Researcher: The target is the toxin RelE2 from Caulobacterales: MAQVVWTWRALADLTAIRDYIGQFSPLAAQRMALRLKTAADSLAEYPERGRLATATLRELVVVPPYVIRYYVADGLVHIVRIRHAARL

The starting design is a minibinder of 93 residues: DPDLEDELIVGVDKLIMLVAKADPNDPEDRRRYFRRFMRKARRNMRKVREIAGGDEEILELARERLRKVREYLRRRGPLRGYAEEFLRFVEEQ

Folding the sequences together gives this model.
């Protein structure tokens, strides 16, 4: 089972998403943040679940409208970005 | 270009991960990992230059990200003594 590591930028993305949704509903923000974190952490079991997006990055698309971008190296899954799908 | 931005973040993350691998109590291991770190940093900058095609804004963005890596070296771990040598490399880019 791989280990999942969050980059500083991915953590910032998650925080920004939580803050944005939190303006409307703190409960919805907490639920979305949990969904995103849980989805990213699930990559520990099946790191190649996401499809290739670039030469290096894979994308996990199971939490619309967000896309989790990550790469796998040295037995680690590196969560690089969480982007809104409409902005790709 | 979101793909370019994200590839730059991947490059920075890979450099940071190399810092953690060196044995802090073994000077030869520290030198060995710093050589690997520099090879990867040079490779990353070659890729950045190919993509930038002379665009100074992209090059400066890459330098700024590498300066953050230098701050990480200075504050963290076994490659701390190499931070100034890395900064000289960054400023020459």
């Amino acid at each position: 089972m791989a280990q999942v590591v969050w980059t500083w930028r991915a953590l910032a993305d998650l925080t920004a998403i939580r803050d944005y949704i939190g303006q409307f509903s703190p409960l919805a923000a907490q639920r979305m943040a949990l969904r995103l974190k849980t989805a990213a952490d699930s990559l520990a079991e099946y790191p190649e679940r996401g499809r290739l997006a670039t030469a290096t990055l894979r994308e996990l698309v199971v939490v619309p409208p967000y896309v989790i971008r990550y790469y796998v190296a040295d037995g680690l899954v590196h969560i690089v970005r969480i982007r809104h799908a409409a902005r790709l | 270009d979101p793909d370019l931005e994200d590839e730059l973040i991947v490059g920075v993350d890979k450099l940071i991960m190399l810092v953690a691998k060196a044995d802090p109590n073994d000077p030869e291991d520290r030198r060995r990992y710093f050589r690997r770190f520099m090879r990867k940093a040079r490779r990353n900058m070659r890729k950045v230059r190919e993509i930038a095609g002379g665009d100074e804004e992209i090059l400066e963005l890459a330098r700024e990200r590498l300066r953050k890596v230098r701050e990480y070296l200075r504050r963290r771990g076994p490659l701390r003594g190499y931070a100034e040598e890395f900064l000289r490399f960054v400023e020459e880019q």

Where do they meet?

Modeller: All structures and binding effects here are predicted; none is measured. Binder helix 1 lies across the target's strands and neighbouring loops. Its acidic D3, E5 and D6 face the target's R69, R81 and R83, while its I9 and V10 rest against target V80. Further along, the helix passes target T7, Y71 and H78.

Researcher: What does the mutation R65N do in binder helix 3?

Modeller: The modelled interface deteriorates, so the start remains the running best. R65 sits near the target's R9, and removing a like charge might seem helpful, yet the variant cannot be placed reliably. The contacts do not explain this.

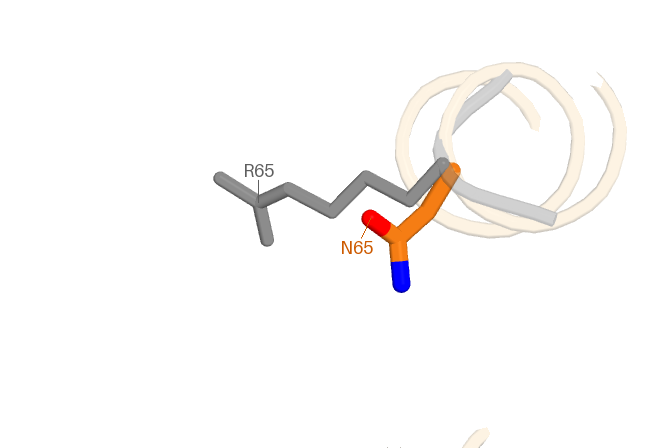
R65N overlaid on the earlier pose, with the old side chain gray and the new one orange; target residues, blue in close-ups, are too distant to appear. In every panel, a dashed line is a polar contact in that particular model; the text counts only contacts that most of the models share.

Researcher: And V12A, in helix 1?

Modeller: It is superior by the score and becomes the running best. Neither valine nor alanine touches the target steadily at this step, and binder V10 loses contact with target T56, so the contacts offer no clear reason.

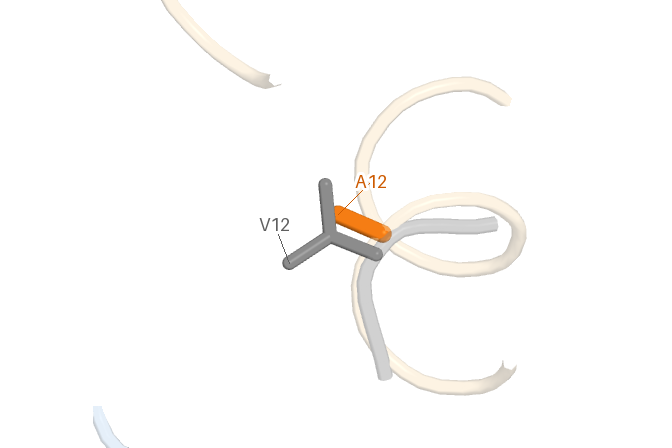
V12A, with no target residue near enough to draw.

Researcher: What about D3E, near the start of that helix?

Modeller: The modelled interface deteriorates sharply. D3 rests against target T54 and forms a salt bridge with R69. Glutamate keeps the charge but leaves the pose uncertain, which suggests that its extra carbon misplaces the acid.

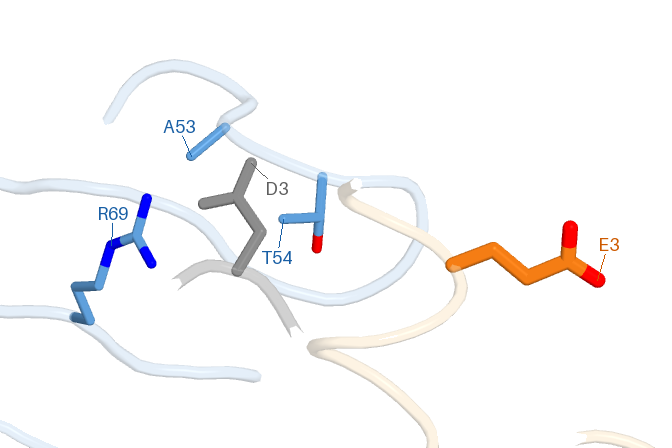
D3E overlaid on the earlier pose, with target A53, T54 and R69.

Researcher: How does D13N fare, further along helix 1?

Modeller: It is far inferior by the score. D13 touches target T7 and hydrogen bonds to Y71 and H78, whereas the asparagine variant has no dependable placement. Swapping an acceptor oxygen for a donor group may upset those bonds.

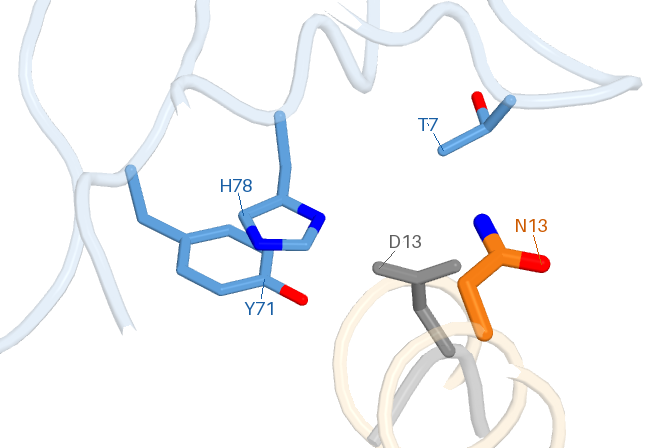
D13N beside target T7, Y71 and H78.

Researcher: What follows from I9Y?

Modeller: A large deterioration in the modelled interface. I9, in helix 1, nestles among the target's R9, V80 and R81. No reliable pose emerges with tyrosine, whose ring is plausibly too bulky for that space.

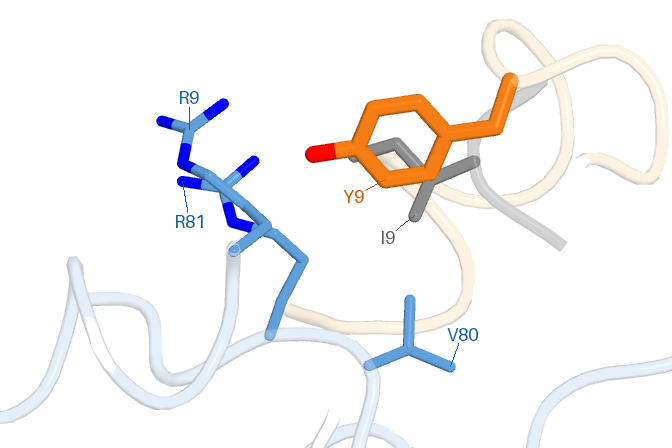
I9Y overlaid on the earlier pose, with target R9, V80 and R81.

Researcher: And D6E, a turn earlier?

Modeller: By the score, it is far inferior. D6 forms salt bridges with target R69, R81 and R83 and lies against R81. With glutamate the pose is uncertain, so negative charge alone seems insufficient for this arginine cluster.

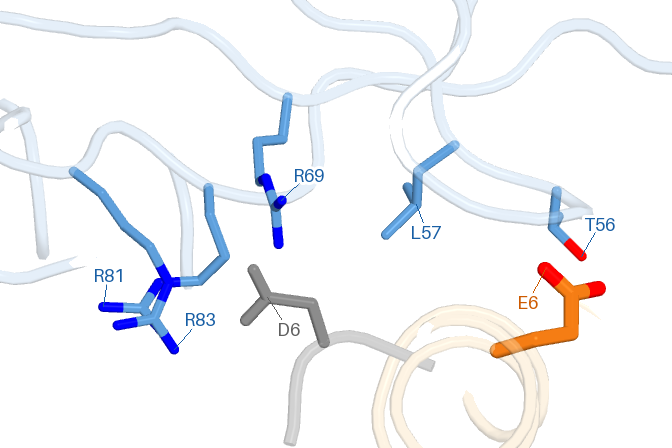
D6E overlaid on the earlier pose, with target residues including R69, R81 and R83.

Researcher: What happens with D13H?

Modeller: The modelled interface improves, and H13 joins A12 in the running best. Histidine gives up aspartate's hydrogen bond to target Y71, but keeps the one to H78 and the contact with T7. It also packs against Y71 and H78. A ring that offers both surface and hydrogen bonding may suit this aromatic patch in a way that asparagine cannot.

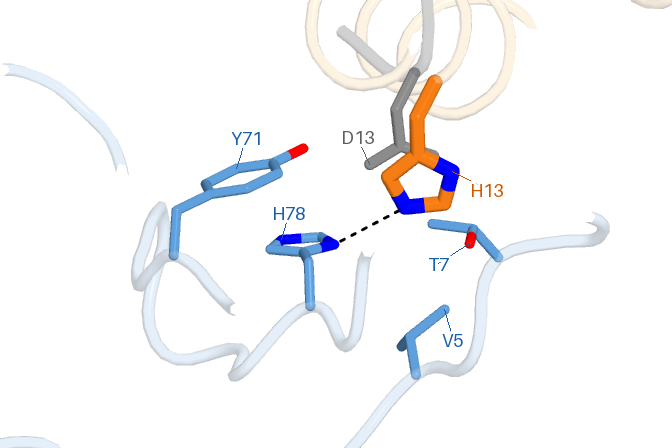
D13H among target V5, T7, Y71 and H78.

Researcher: What does R65N do on this background?

Modeller: Here the modelled interface improves greatly, and the mutation is kept. R65 now lies against target W8, still close to R9. Asparagine keeps the W8 contact without the positive charge, and binder E5 gains salt bridges to target R9 and R81. Relieved repulsion may contribute, but the same mutation hurt the starting design. Its benefit apparently depends on V12A, D13H or both.

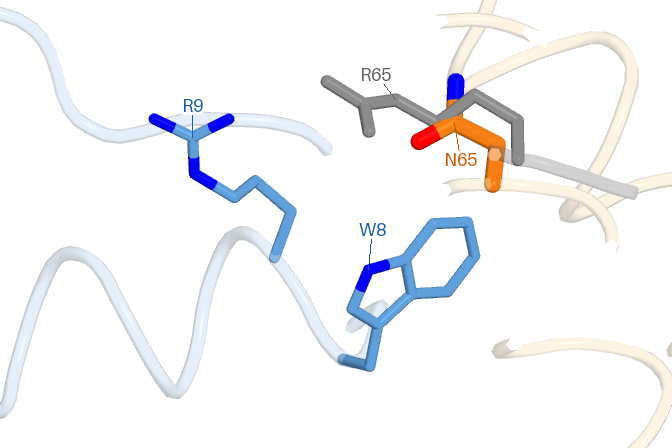
R65N beside target W8 and R9.

Researcher: What about F37M, in helix 2?

Modeller: This variant is superior by the score and takes over as the running best. Neither side chain has a lasting contact with the target. Flexible methionine might alter the binder's own packing, but that is conjecture.

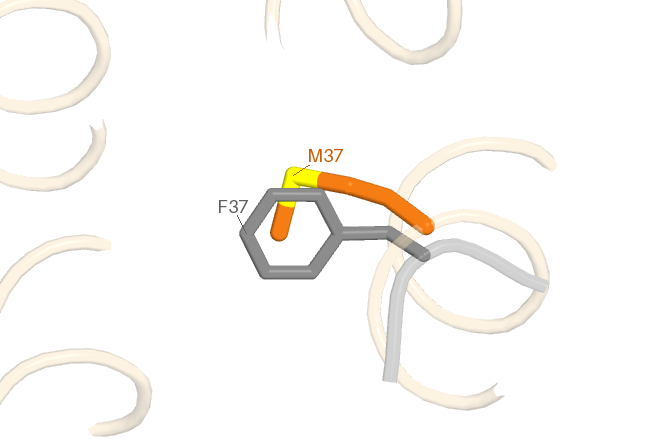
F37M, with no target residue within drawing range.

Researcher: Back in helix 1, how does D6I fare?

Modeller: The modelled interface deteriorates badly, and the binder's position becomes unclear. Isoleucine cannot replace aspartate's salt bridges, and probably leaves the target's arginines facing a nonpolar group.

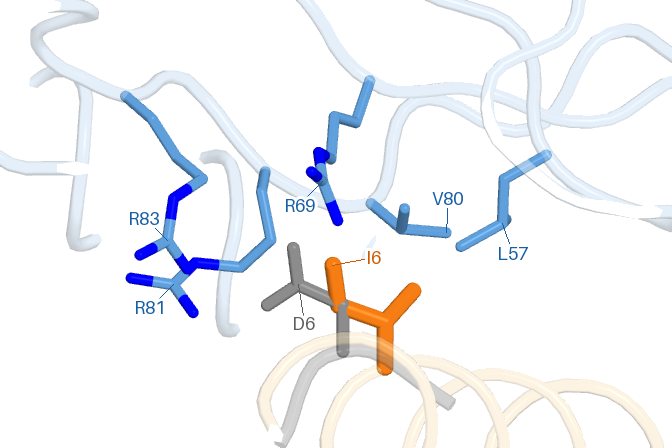
D6I with target L57, R69, V80, R81 and R83.

Researcher: And D6Q?

Modeller: It too is far inferior by the score, without a trustworthy pose. Glutamine can hydrogen bond, but it is neutral and longer than aspartate. Polarity seems a poor substitute for a short acid beside target R69, R81 and R83.

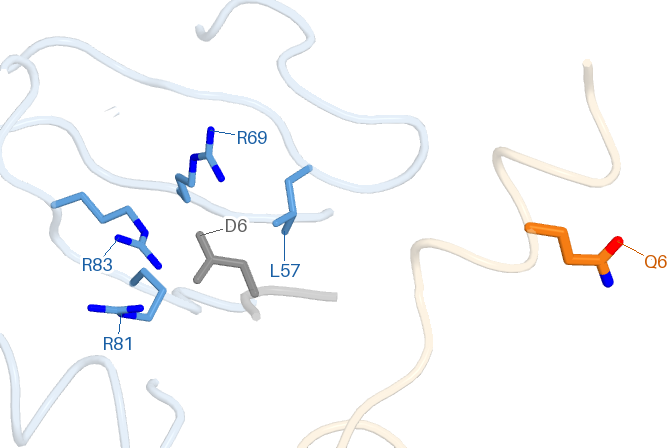
D6Q overlaid on the earlier pose, with target L57, R69, R81 and R83.

Researcher: What does the neighbouring mutation E5D do?

Modeller: It makes the modelled interface deteriorate steeply. In the running best, E5 pairs with target R9, R81 and R83. The aspartate variant cannot be placed with confidence, perhaps because the shorter side chain fails to reach those partners.

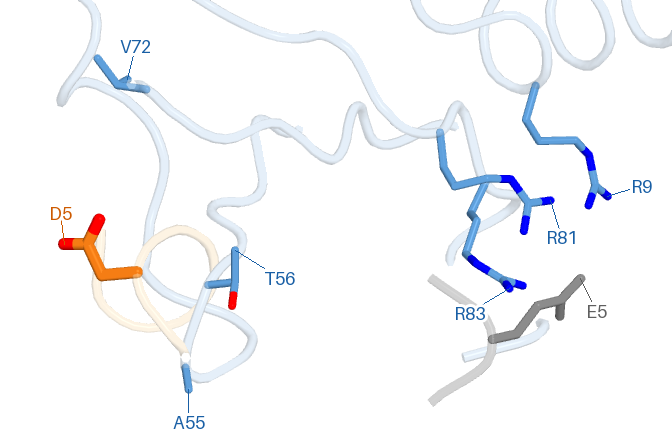
E5D overlaid on the earlier pose, with target residues including R9, R81 and R83.

Researcher: And P2E, at the tip of helix 1?

Modeller: The modelled interface is about as good as before, so the running best keeps proline. P2 touches target L88, while glutamate instead lies against R83 and forms a salt bridge with it. The exchange appears roughly even.

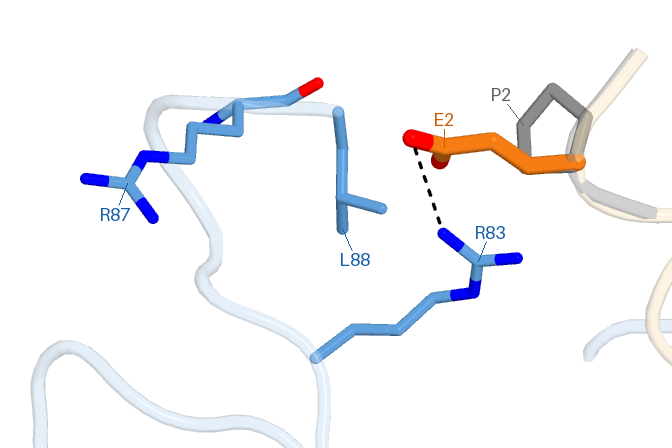
P2E near target R83, R87 and L88.

Researcher: How does E7Q turn out?

Modeller: Far inferior by the score. E7, in helix 1, hydrogen bonds to the target's loop residues T54 and T56, whereas glutamine only grazes them and L57. Binder P2 also loses target L88, and binder V10 loses target L57. The threonines probably favor a charged acceptor over a neutral amide.

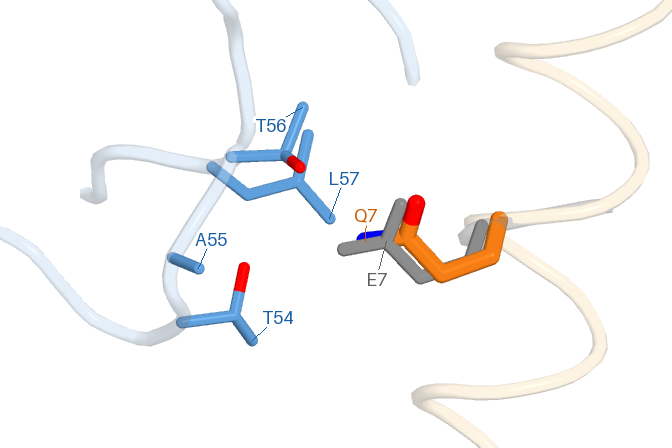
E7Q beside target T54, A55, T56 and L57.

Researcher: What about N65V, in helix 3?

Modeller: The modelled interface deteriorates, and N65 stays. Both side chains rest against target W8. Elsewhere, binder P2 gains a backbone hydrogen bond to target R83, while binder I9 loses its packing against target R81. That loss may outweigh the gain, or this spot may prefer a neutral polar residue.

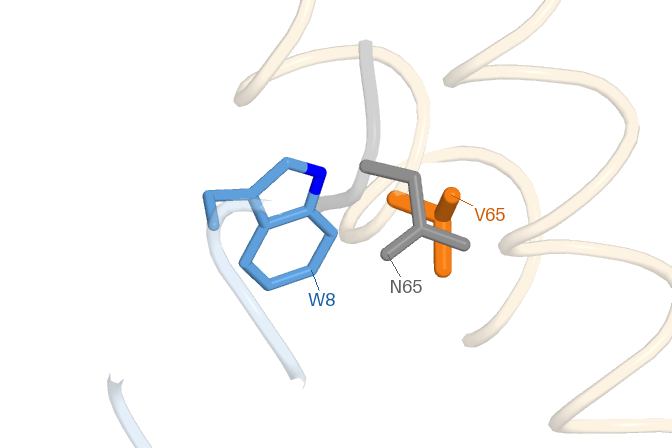
N65V next to target W8.

Researcher: What comes of V10S, in helix 1?

Modeller: The variant is far inferior by the score. In the running best, V10 sits among target T56, L57, Y71 and V80. Serine yields no settled pose, and is likely too small and polar for this largely hydrophobic patch.

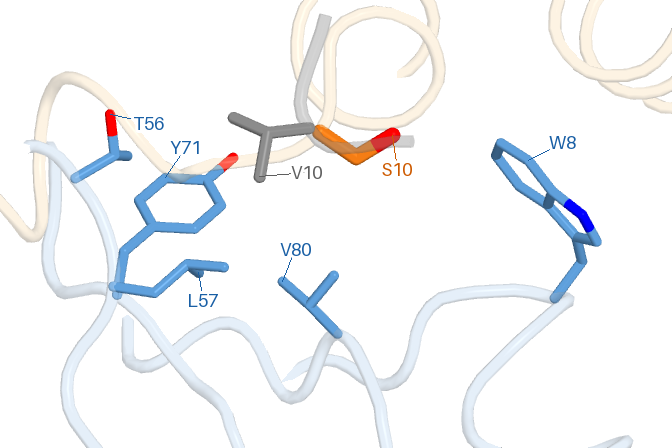
V10S overlaid on the earlier pose, with target residues including T56, L57, Y71 and V80.

Researcher: And D6L?

Modeller: The modelled interface deteriorates severely, leaving the placement in doubt. Leucine branches much as aspartate does, but has no charge to pair with target R69, R81 and R83. Taken with the other substitutions here, this suggests that both charge and length matter.

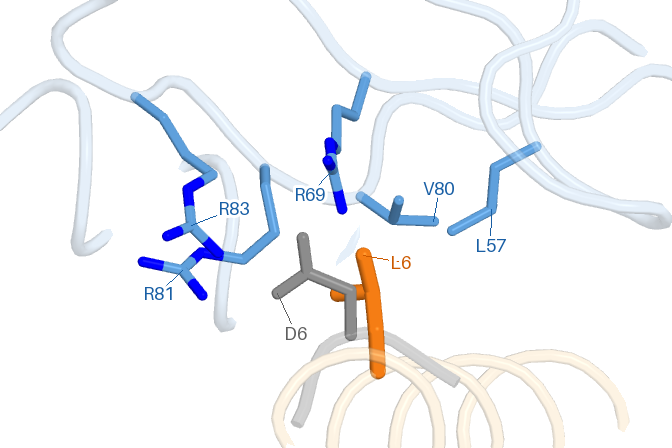
D6L with target L57, R69, V80, R81 and R83.

Researcher: What does E7D do?

Modeller: It is far inferior to the running best by the score, and gives no convincing pose. Aspartate keeps the charge but may fall short of target T54 and T56, which glutamate reaches. Since glutamine also fares poorly, the position seems to need reach and charge together.

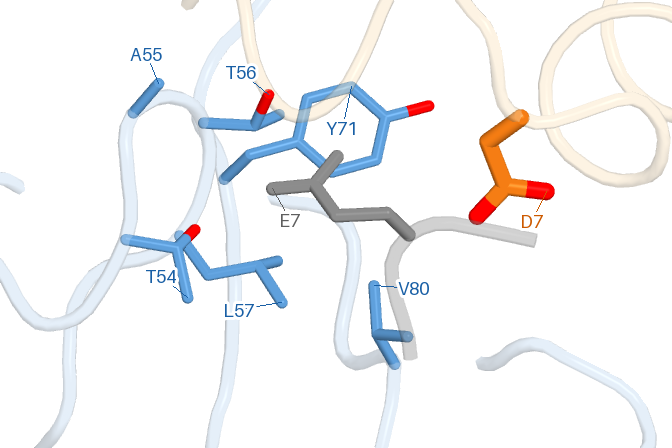
E7D overlaid on the earlier pose, with target residues including T54, T56 and L57.

Researcher: Which design is best overall?

Modeller: The one carrying V12A, D13H, F37M and R65N: DPDLEDELIVGAHKLIMLVAKADPNDPEDRRRYFRRMMRKARRNMRKVREIAGGDEEILELARENLRKVREYLRRRGPLRGYAEEFLRFVEEQ

It is far superior to the start by the score, and its interface is predicted with confidence. Binder A12, N65, I9, I16 and K68 all lie against target W8, which has no steady partner in the starting design. The initial salt bridge from binder K21 to target D74 is absent.

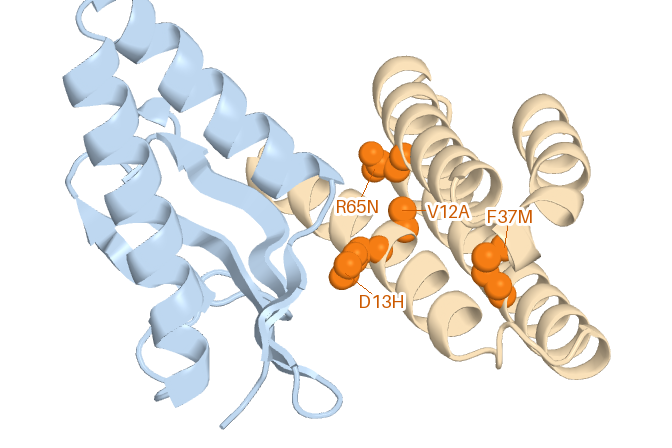
The final complex, with the target pale blue, the binder pale orange and the side chains that differ from the start as orange spheres.

Researcher: So what does this target want from a binder?

Modeller: The predictions favor a helix with acids of particular lengths: aspartate at binder positions 3 and 6 and glutamate at 5 for the target's arginines, plus glutamate at 7 for its loop threonines. They favor aliphatic I9 and V10 around target V80, and histidine at 13 against target Y71 and H78. Alanine at 12 and methionine at 37 help for less clear reasons. Asparagine at 65 is preferred beside target W8 and R9 once A12 and H13 are present, and position 2 accepts proline or glutamate.

They argue against swapping aspartate and glutamate at 3, 5, 6 or 7, and against removing the charge at 6 or 7. Tyrosine at 9, serine at 10, asparagine at 13 and valine at 65 are also disfavored.